# Side chains at the interface of a nanobody and a DUF1330 protein

The target, a DUF1330 domain-containing protein: MTQTNAIILSFDADKAEEFERLFEKEVLPLWRRFKAEGKFVSASLTPVQDGNQGKRGVRDYILHVEVPSMSEHEAFDTNPDFTRFLPKAQEMQVAEPLVFLGQTLFQV

The starting binder, a nanobody (VHH): QWQLVESGGGLVQAGGSLRLSCTASGFAFSFYTMGWYRQTAGNEREWVALITFGDDTKYADSVKGRFTISRDNAKNTVYLQMNSLKPEDTAVYYCTAVRKGPFARKPEEYWGQGTPVTVSS

Predicted starting complex, target first:
């Protein structure tokens, strides 16, 4: 069974475009490499456009990663390029992330 | 409700061995870094060993080569095999479960109640 890591991230709305540019530059190439090497099943970052949890001045994102096993997840999380990125992103966050982990029951 | 329950402690002579166990419930064990700390009377808790959710292990210098941490995700159990025990290993041993994802500033952290180990000379 594959495993899901789903995270709700909350950023200062004034810095959302900066976060997106930083992510595209520093994380997306690493995501593409992990996908190409078979270490990720899928990965996505989605700005929330509607829902019942919105707050003024805050931009939320859904980050979703599907992996074959937890070993691949740990390899990504400890990768130097990703760990170098994280403090920069954390400066723009306005809340602790909401984190959901599980084994994927059904997938098409 | 989450729970971490340690077992396997006791009295043992120096040079002997013990195997500690810690069984988890009420949270998704396989996603946590599991670890052991120990505490002697009047002192702060000292880190002993950890095993990540990806099965990488690390040890405090004072126990390297003598202690081995392992996990069984099917049984929600982490183990500490303690060999070549010394009187200075006498302590209460605590099981921990920690998860700090990327983007988080604070870890999620659970602690057991502890299991005493006494190593006699």
């Amino acid at each position: 069974m594959t495993q899901t890591n789903a995270i709700i991230l909350s950023f200062d709305a004034d810095k959302a475009e900066e976060f997106e540019r930083l992510f595209e530059k520093e994380v997306l190439p690493l995501w593409r490499r992990f996908k190409a090497e078979g270490k990720f099943v899928s990965a996505s970052l989605t700005p929330v456009q509607d829902g019942n949890q919105g707050k003024r001045g805050v931009r939320d994102y859904i980050l979703h990663v599907e992996v074959p096993s937890m070993s691949e997840h740990e390899a990504f999380d400890t990768n130097p390029d990703f760990t170098r990125f994280l403090p920069k992103a954390q400066e723009m966050q306005v809340a602790e992330p909401l984190v959901f982990l599980g084994q994927t029951l059904f997938q098409v | 409700q989450w729970q971490l329950v340690e077992s396997g402690g006791g009295l043992v002579q120096a040079g002997g061995s013990l195997r500690l166990s810690c069984t988890a419930s009420g949270f998704a064990f396989s996603f946590y870094t599991m670890g052991w700390y120990r505490q002697t009377a009047g002192n702060e808790r000292e880190w002993v060993a950890l095993i990540t959710f990806g099965d990488d292990t690390k040890y405090a210098d004072s126990v390297k080569g003598r202690f081995t941490i392992s996990r069984d995700n099917a049984k929600n159990t982490v183990y500490l095999q303690m060999n070549s025990l010394k009187p200075e290993d006498t302590a209460v041993y605590y099981c921990t479960a920690v998860r700090k994802g990327p983007f988080a500033r604070k870890p999620e952290e659970y602690w057991g109640q502890g299991t005493p180990v006494t190593v006699s000379s």

The site combined target helices carrying Met70, Glu74, Phe82 and Leu86, strands carrying Leu9, Leu63, Val99 and Leu101, and a loop around Pro97. The nanobody's CDR1 loop lay against target Met70 and Leu101, CDR2 faced Met70 and Glu74, and CDR3 reached into a largely hydrophobic pocket between helix and strands. Residues are numbered sequentially along each chain, without an antibody numbering scheme.

All structures and binding changes here were computed, and none was measured in the lab. Each round made one or two swaps in the running best, which at first was the starting nanobody.

## The CDR3 tip and the aromatic residues of CDR1 and CDR2

Given Pro102Trp, the variant in round 1 was expected to fall short of the running best in binding the target. The proline, in CDR3, had rested against target Asp77, Phe82 and Leu86. With tryptophan, the nanobody could not be placed reliably, so it is only an inference that the loop needed proline's compact, rigid ring.

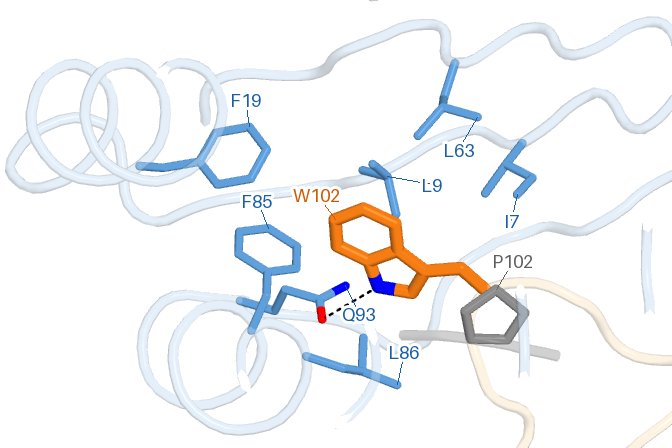
Pro102Trp, with the old side chain in gray, the new one in orange and target residues, including Leu9, Phe85 and Leu86, in blue. Dashes in these pictures mark polar contacts in a single prediction; some don't hold up in repeat predictions, and the text doesn't count them.

When it came to Phe53His with Phe103Tyr in round 2, predicted binding got worse. Binder Phe53 had covered target Met70 and Glu74, while binder Phe103 had sat in the pocket among Leu9, Leu63, Phe85 and Leu86. Both swaps made a ring more polar, but no dependable structure emerged, and this round could not separate their effects.

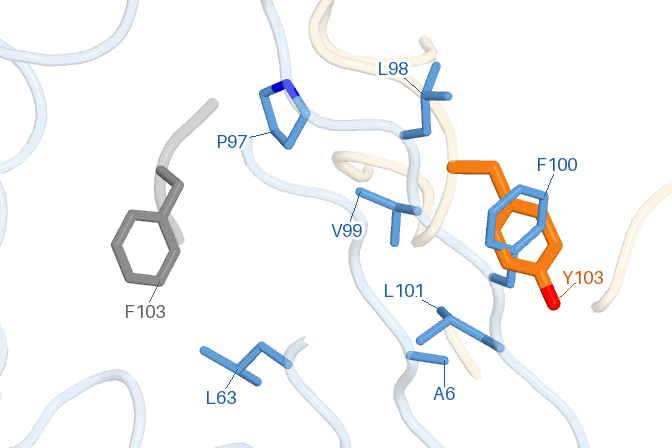
Phe103Tyr, with the variant laid onto the earlier design's pose, near target Leu63, Pro97, Val99 and Leu101.

The consequence of Phe103Tyr alone, in round 3, was weakened binding in the prediction. The complex was again too uncertain to read, but this swap was evidently enough to do harm by itself. Tyrosine adds a hydroxyl that is costly to bury without a partner, which probably suited the target's leucine and phenylalanine lining poorly.

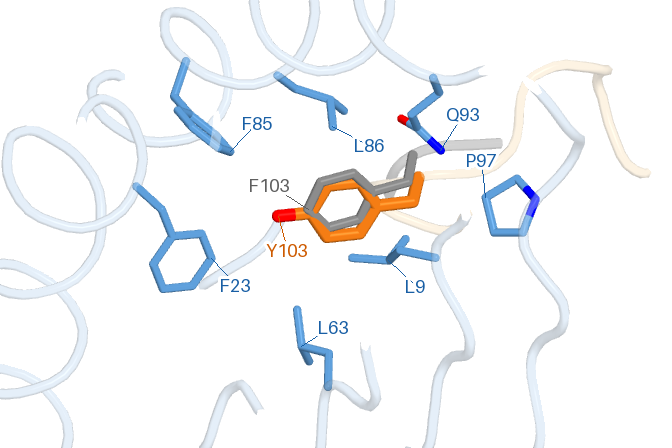
Phe103Tyr among target Leu9, Leu63, Phe85, Leu86 and Gln93.

With Phe31Leu and Pro102Val, the round 4 variant was expected to bind less well than the running best. Binder Phe31 had lain across target Met70, Leu101 and Gly102, and the proline against Asp77, Phe82 and Leu86. The new contacts could not be established, and losing either the flat aromatic face or the backbone constraint might have been responsible. The starting nanobody remained the running best.

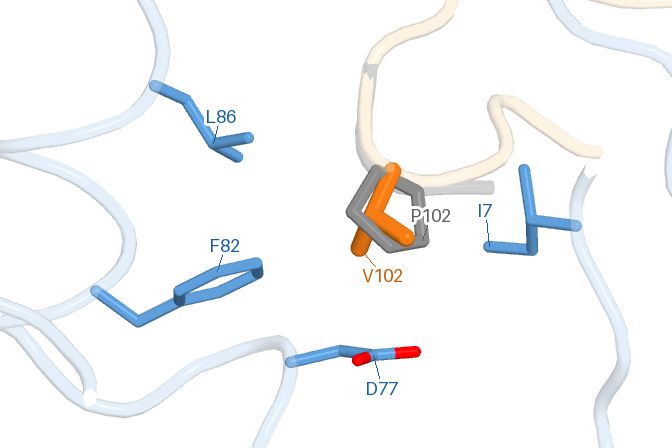
Pro102Val beside target Ile7, Asp77, Phe82 and Leu86.

## The pocket and its flanks

As for Gly101Glu in round 5, predicted binding got far better. The CDR3 glycine had made no lasting contact, whereas glutamate leaned on target Val99, and the backbone of binder Pro102 gained a hydrogen bond to target Gln90. No salt bridge appeared, so the benefit plausibly came from added packing and a less flexible loop. This variant became the running best.

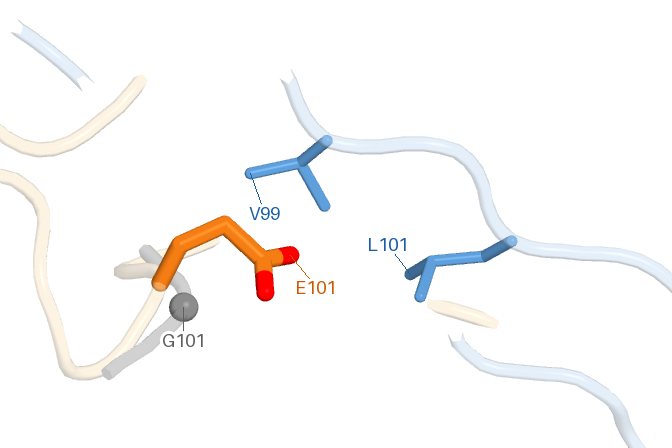
Gly101Glu beside target Val99 and Leu101.

Round 6 tried Phe53Leu, and the computed consequence was roughly preserved binding. The CDR2 ring had touched target Met70, His73 and Glu74, while leucine reached only Met70. Binder Thr52 and Gly54 lost their hydrogen bonds to target Glu74, and binder Arg105 gained packing against target Glu96. Hydrophobic cover for Met70 may therefore have been this position's main job. With no clear gain, phenylalanine stayed.

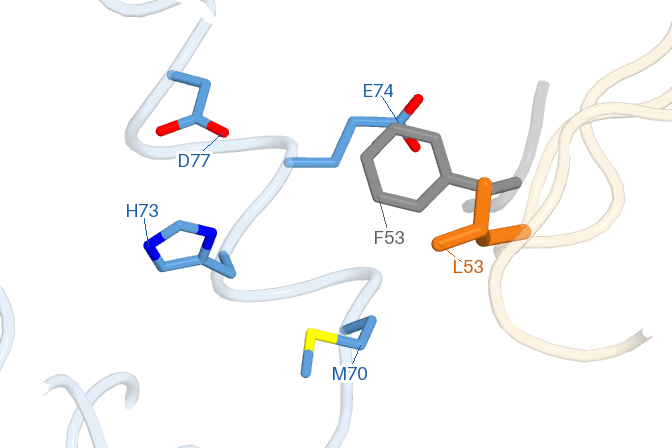
Phe53Leu with target Met70, His73, Glu74 and Asp77.

Given Phe103Tyr and Lys106Leu, the round 7 variant was expected to fall far short of the running best. Tyrosine kept most pocket contacts and made a backbone hydrogen bond to target Gln93, but lost Pro97. Binder position 106 only grazed target Glu96 with either side chain. Binder Arg105 gained a salt bridge to that glutamate, while CDR2 lost contacts with target His73 and Glu74. A buried hydroxyl would fit round 3, although Lys106Leu may have shared the blame.

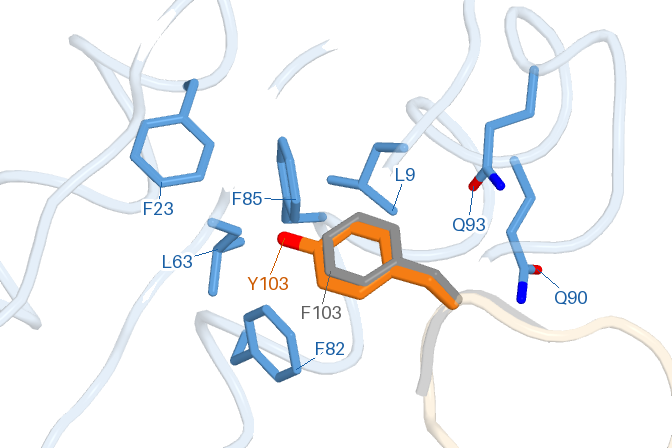
Phe103Tyr among target Leu9, Leu63, Phe82, Phe85 and Gln93.

When it came to Phe103Arg in round 8, modelled binding got far worse. No trustworthy arrangement of the two proteins was found. Phenylalanine had been surrounded mostly by nonpolar target side chains, which would presumably offer arginine's charge little in return for the water it gave up. The running best still carried only Gly101Glu.

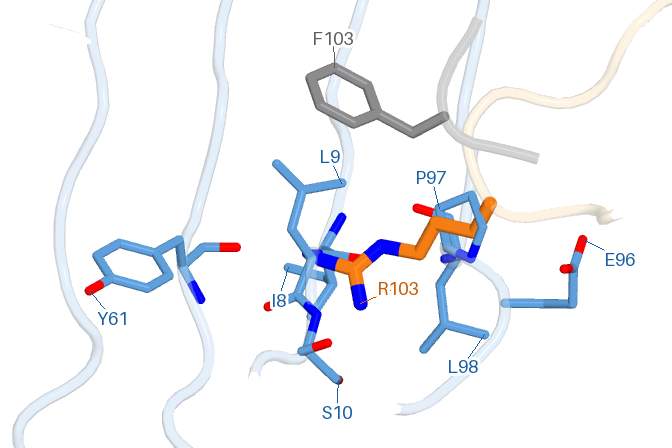
Phe103Arg, with the variant laid onto the earlier design's pose, near target Leu9, Tyr61, Glu96 and Pro97.

## CDR2 and CDR1 around target Glu74 and Met70

The predicted consequence of Asp56Thr, in round 9, was strengthened binding. The CDR2 aspartate had held a negative charge close to that of target Glu74. Neutral threonine formed a hydrogen bond to the glutamate instead, although the backbone of binder Gly54 lost its own. Relief of charge repulsion was a likely explanation, and the swap joined Gly101Glu in the running best.

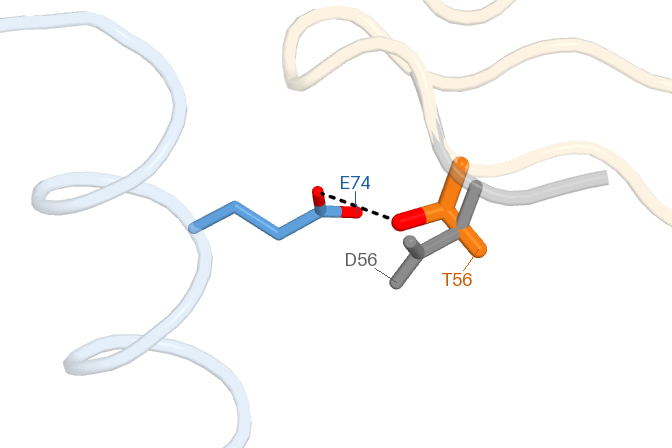
Asp56Thr facing target Glu74.

With Ser30Thr, the round 10 variant was expected to trail the running best in binding. Both side chains merely brushed target Met70. Binder Phe31 lost its contact with target Gly102, while binder Arg105 gained packing against target Gln90. Threonine's branch near the backbone may have nudged CDR1, but these small shifts did not clearly explain the result.

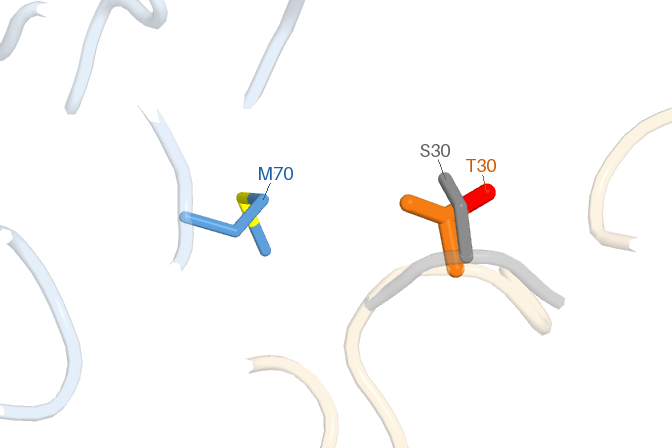
Ser30Thr beside target Met70.

As for Thr52Lys in round 11, computed binding got worse. Threonine had both packed against target Glu74 and hydrogen-bonded to it. Lysine made a salt bridge there, but binder Thr56 lost its bond to the same glutamate, and binder Phe53 parted from target His73. An exposed charge pair often earns little in water, and the long side chain may have unsettled its neighbours.

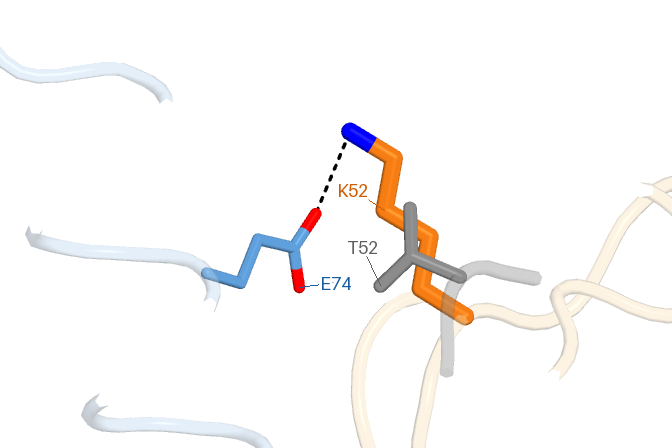
Thr52Lys facing target Glu74.

Round 12 introduced Gly54Ile, with greatly weakened binding as the predicted consequence. Glycine had skimmed target Met70, Ser71 and Glu74. Isoleucine pressed against Met70 and Glu74, but binder Thr52 lost its hold on that glutamate and binder Phe53 lost target His73. The CDR2 turn probably lay too close to the helix for such bulk, or needed a backbone shape that favors glycine.

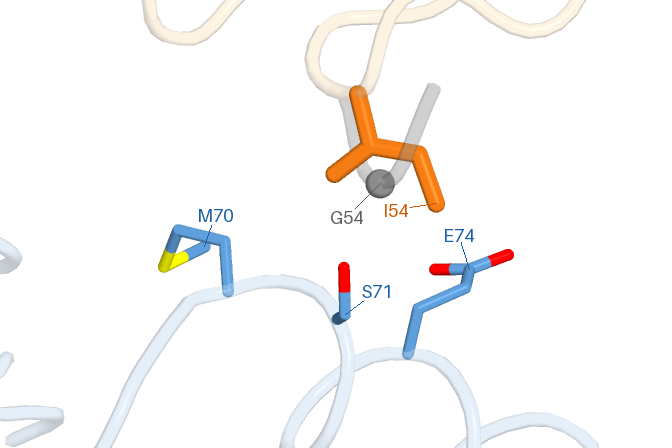
Gly54Ile with target Met70, Ser71 and Glu74.

Given Phe31Ile, the round 13 variant was expected to bind more weakly than the running best. The CDR1 ring had spanned target Gln3, Met70, Leu101 and Gly102, of which isoleucine retained only Leu101. A hydrogen bond to target Glu74 also passed from binder Thr56 to the Gly54 backbone. Hydrophobicity alone seemed insufficient without the ring's reach and flat shape.

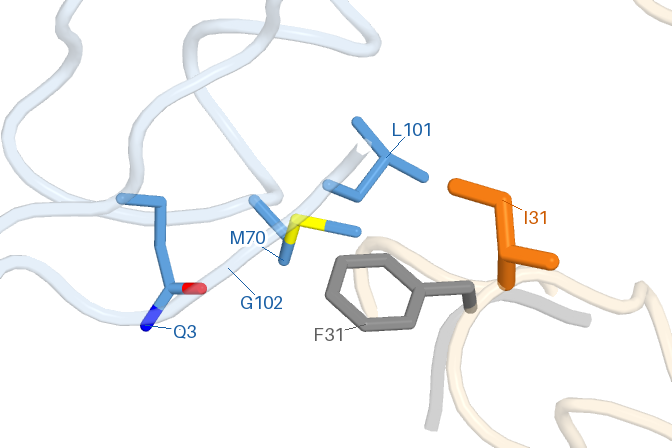
Phe31Ile with target Gln3, Met70, Leu101 and Gly102.

When it came to Phe31Tyr in round 14, predicted binding also declined. Tyrosine held on to target Met70 and Leu101 but lost Gln3 and Gly102, perhaps because the ring shifted to accommodate its hydroxyl. None of the swaps since Asp56Thr was carried forward.

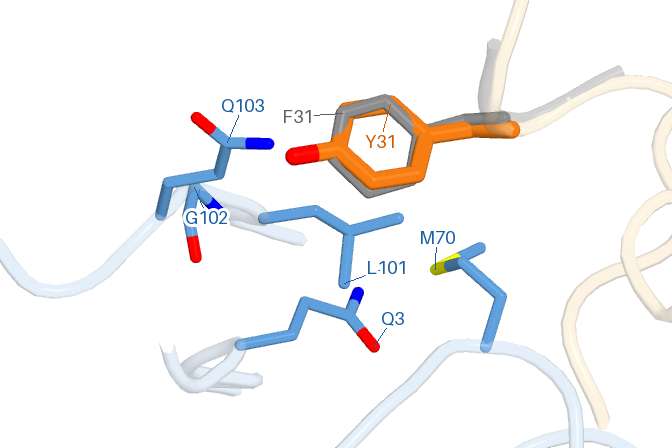
Phe31Tyr with target Gln3, Met70, Leu101, Gly102 and Gln103.

## CDR3 near target Gln90, together with CDR2

The modelled consequence of Pro102Tyr, in round 15, was much weaker binding. Tyrosine kept proline's contacts with target Asp77 and Phe82, reached Ile7 and His73, and hydrogen-bonded to His73 and Asp77. However, it gave up target Leu86 and the backbone bond to Gln90, and binder Phe103 lost target Phe82. As with tryptophan, the loop shape set by proline may have mattered more than anything a larger ring could add.

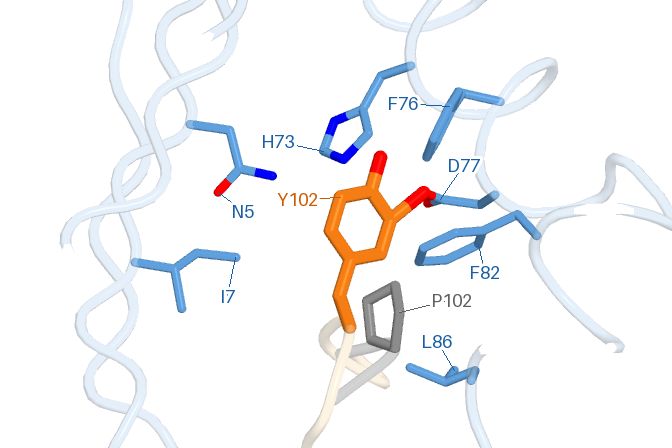
Pro102Tyr among target Ile7, His73, Asp77, Phe82 and Leu86.

With Phe53Gly and Ala104Ile, the round 16 variant was expected to bind far less well than the running best. Glycine left only a faint touch on target Met70 where the ring had covered Met70, His73 and Glu74. Isoleucine added target Val99 to alanine's contact with Pro97. Meanwhile, binder Pro102 and Arg105 lost their hydrogen bonds to target Gln90, and binder Glu101 came near the like-charged target Asp77. Either an uncovered helix or a displaced CDR3 could have explained the drop.

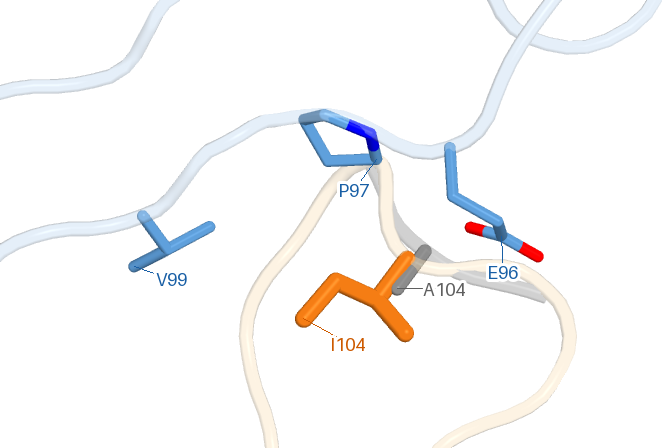
Ala104Ile beside target Glu96, Pro97 and Val99.

As for Thr56Asp with Arg105Pro in round 17, predicted binding got far worse. The restored aspartate lost threonine's hydrogen bond to target Glu74, and binder Thr52 and Phe53 also lost contacts with that helix. Arginine had bonded to the backbone of target Gln90 and, through its own backbone, to target Glu96. Proline, which has no backbone NH to donate, simply rested against Glu96. Round 9 suggested that the aspartate bore some of the cost, leaving proline's share unknown. The running best was unchanged.

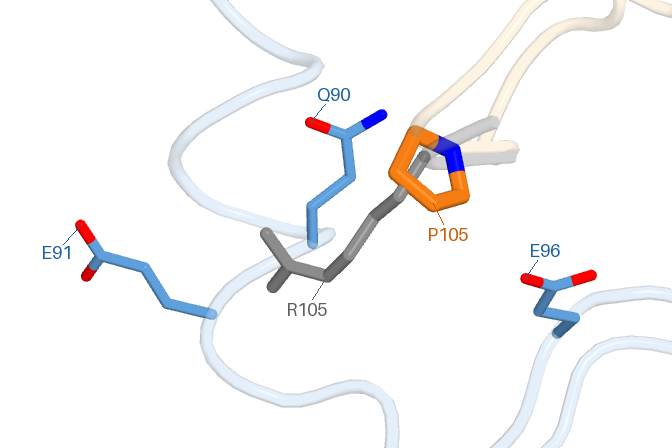
Arg105Pro with target Gln90, Glu91 and Glu96.

## The rim by target Leu101 and Gln103

Round 18 paired Phe29Ile with Ser30Leu, and the computed consequence was strengthened binding. Binder position 29 made no consistent target contact before or after. Leucine settled against target Met70 and Gln103, where serine had hardly reached Met70. Elsewhere, binder Thr56 lost its hydrogen bond to target Glu74, and binder Phe103 lost target Pro97. The new packing was a plausible cause, but Phe29Ile could have reshaped CDR1 from within, so neither swap could be credited alone. Both entered the running best.

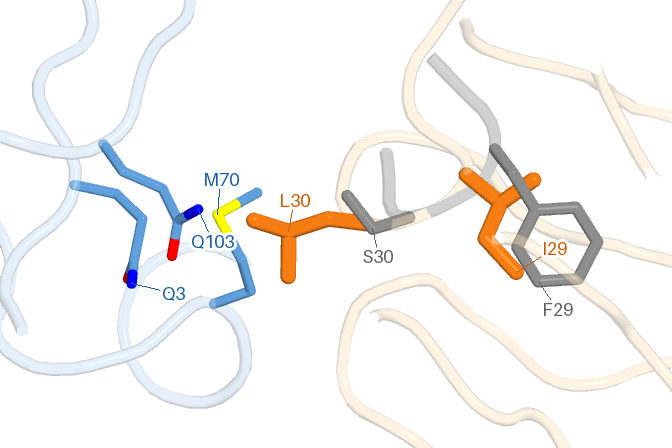
Ser30Leu and Phe29Ile with target Gln3, Met70 and Gln103.

Given Arg99Lys, the round 19 variant was expected to fall short of the running best in binding. The CDR3 arginine had lain against target Leu101, which lysine scarcely reached, although binder Phe103 regained target Pro97. Since both side chains are positive, arginine's greater length and flat end probably made the difference. Arginine was retained.

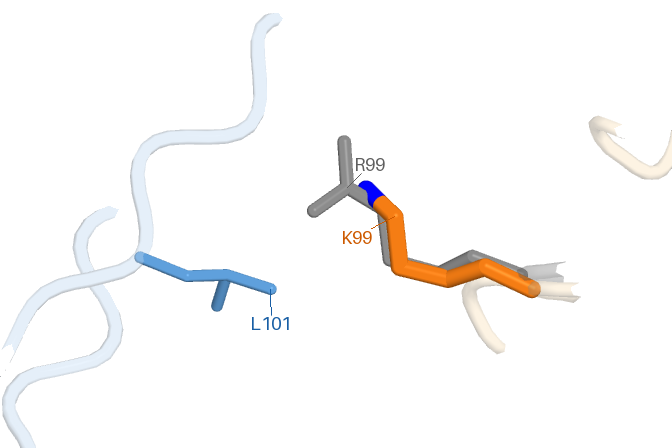
Arg99Lys beside target Leu101.

## The interface as a whole

The best design overall was the round 18 variant, carrying Phe29Ile, Ser30Leu, Asp56Thr and Gly101Glu. It was predicted to bind far better than the starting nanobody, and its interface was modelled with confidence.

Its sequence: QWQLVESGGGLVQAGGSLRLSCTASGFAILFYTMGWYRQTAGNEREWVALITFGDTTKYADSVKGRFTISRDNAKNTVYLQMNSLKPEDTAVYYCTAVRKEPFARKPEEYWGQGTPVTVSS

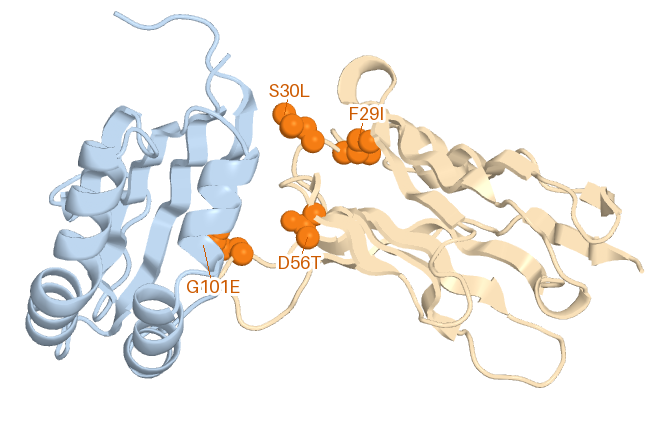
The whole final complex, with the target in pale blue, the binder in pale orange and the side chains that differ from the start as orange spheres.

In CDR3, the predictions favored Phe103 in the hydrophobic pocket, with compact Pro102 beside it. Around that pair, they preferred glutamate to glycine at binder position 101, against target Val99, and arginine to lysine at 99, against target Leu101. Binder Ala104 and the hydrogen-bonding Arg105 were kept, although neither was tested alone.

In CDR1, the predictions favored the plain aromatic ring of Phe31 across target Met70 and Leu101, along with the binder's Ile29 and Leu30 as a pair. In CDR2, they favored small, neutral threonines at 52 and 56 facing target Glu74, glycine at 54, and a hydrophobic side chain at 53, where leucine did about as well as phenylalanine.

By the same predictions, a binder should avoid a hydroxyl or positive charge at 103, bulk at 54 or 102, a shorter or more polar side chain at 31, and a negative charge next to target Glu74. Extra hydrogen bonds or salt bridges were not favored when they came at the expense of the surrounding fit.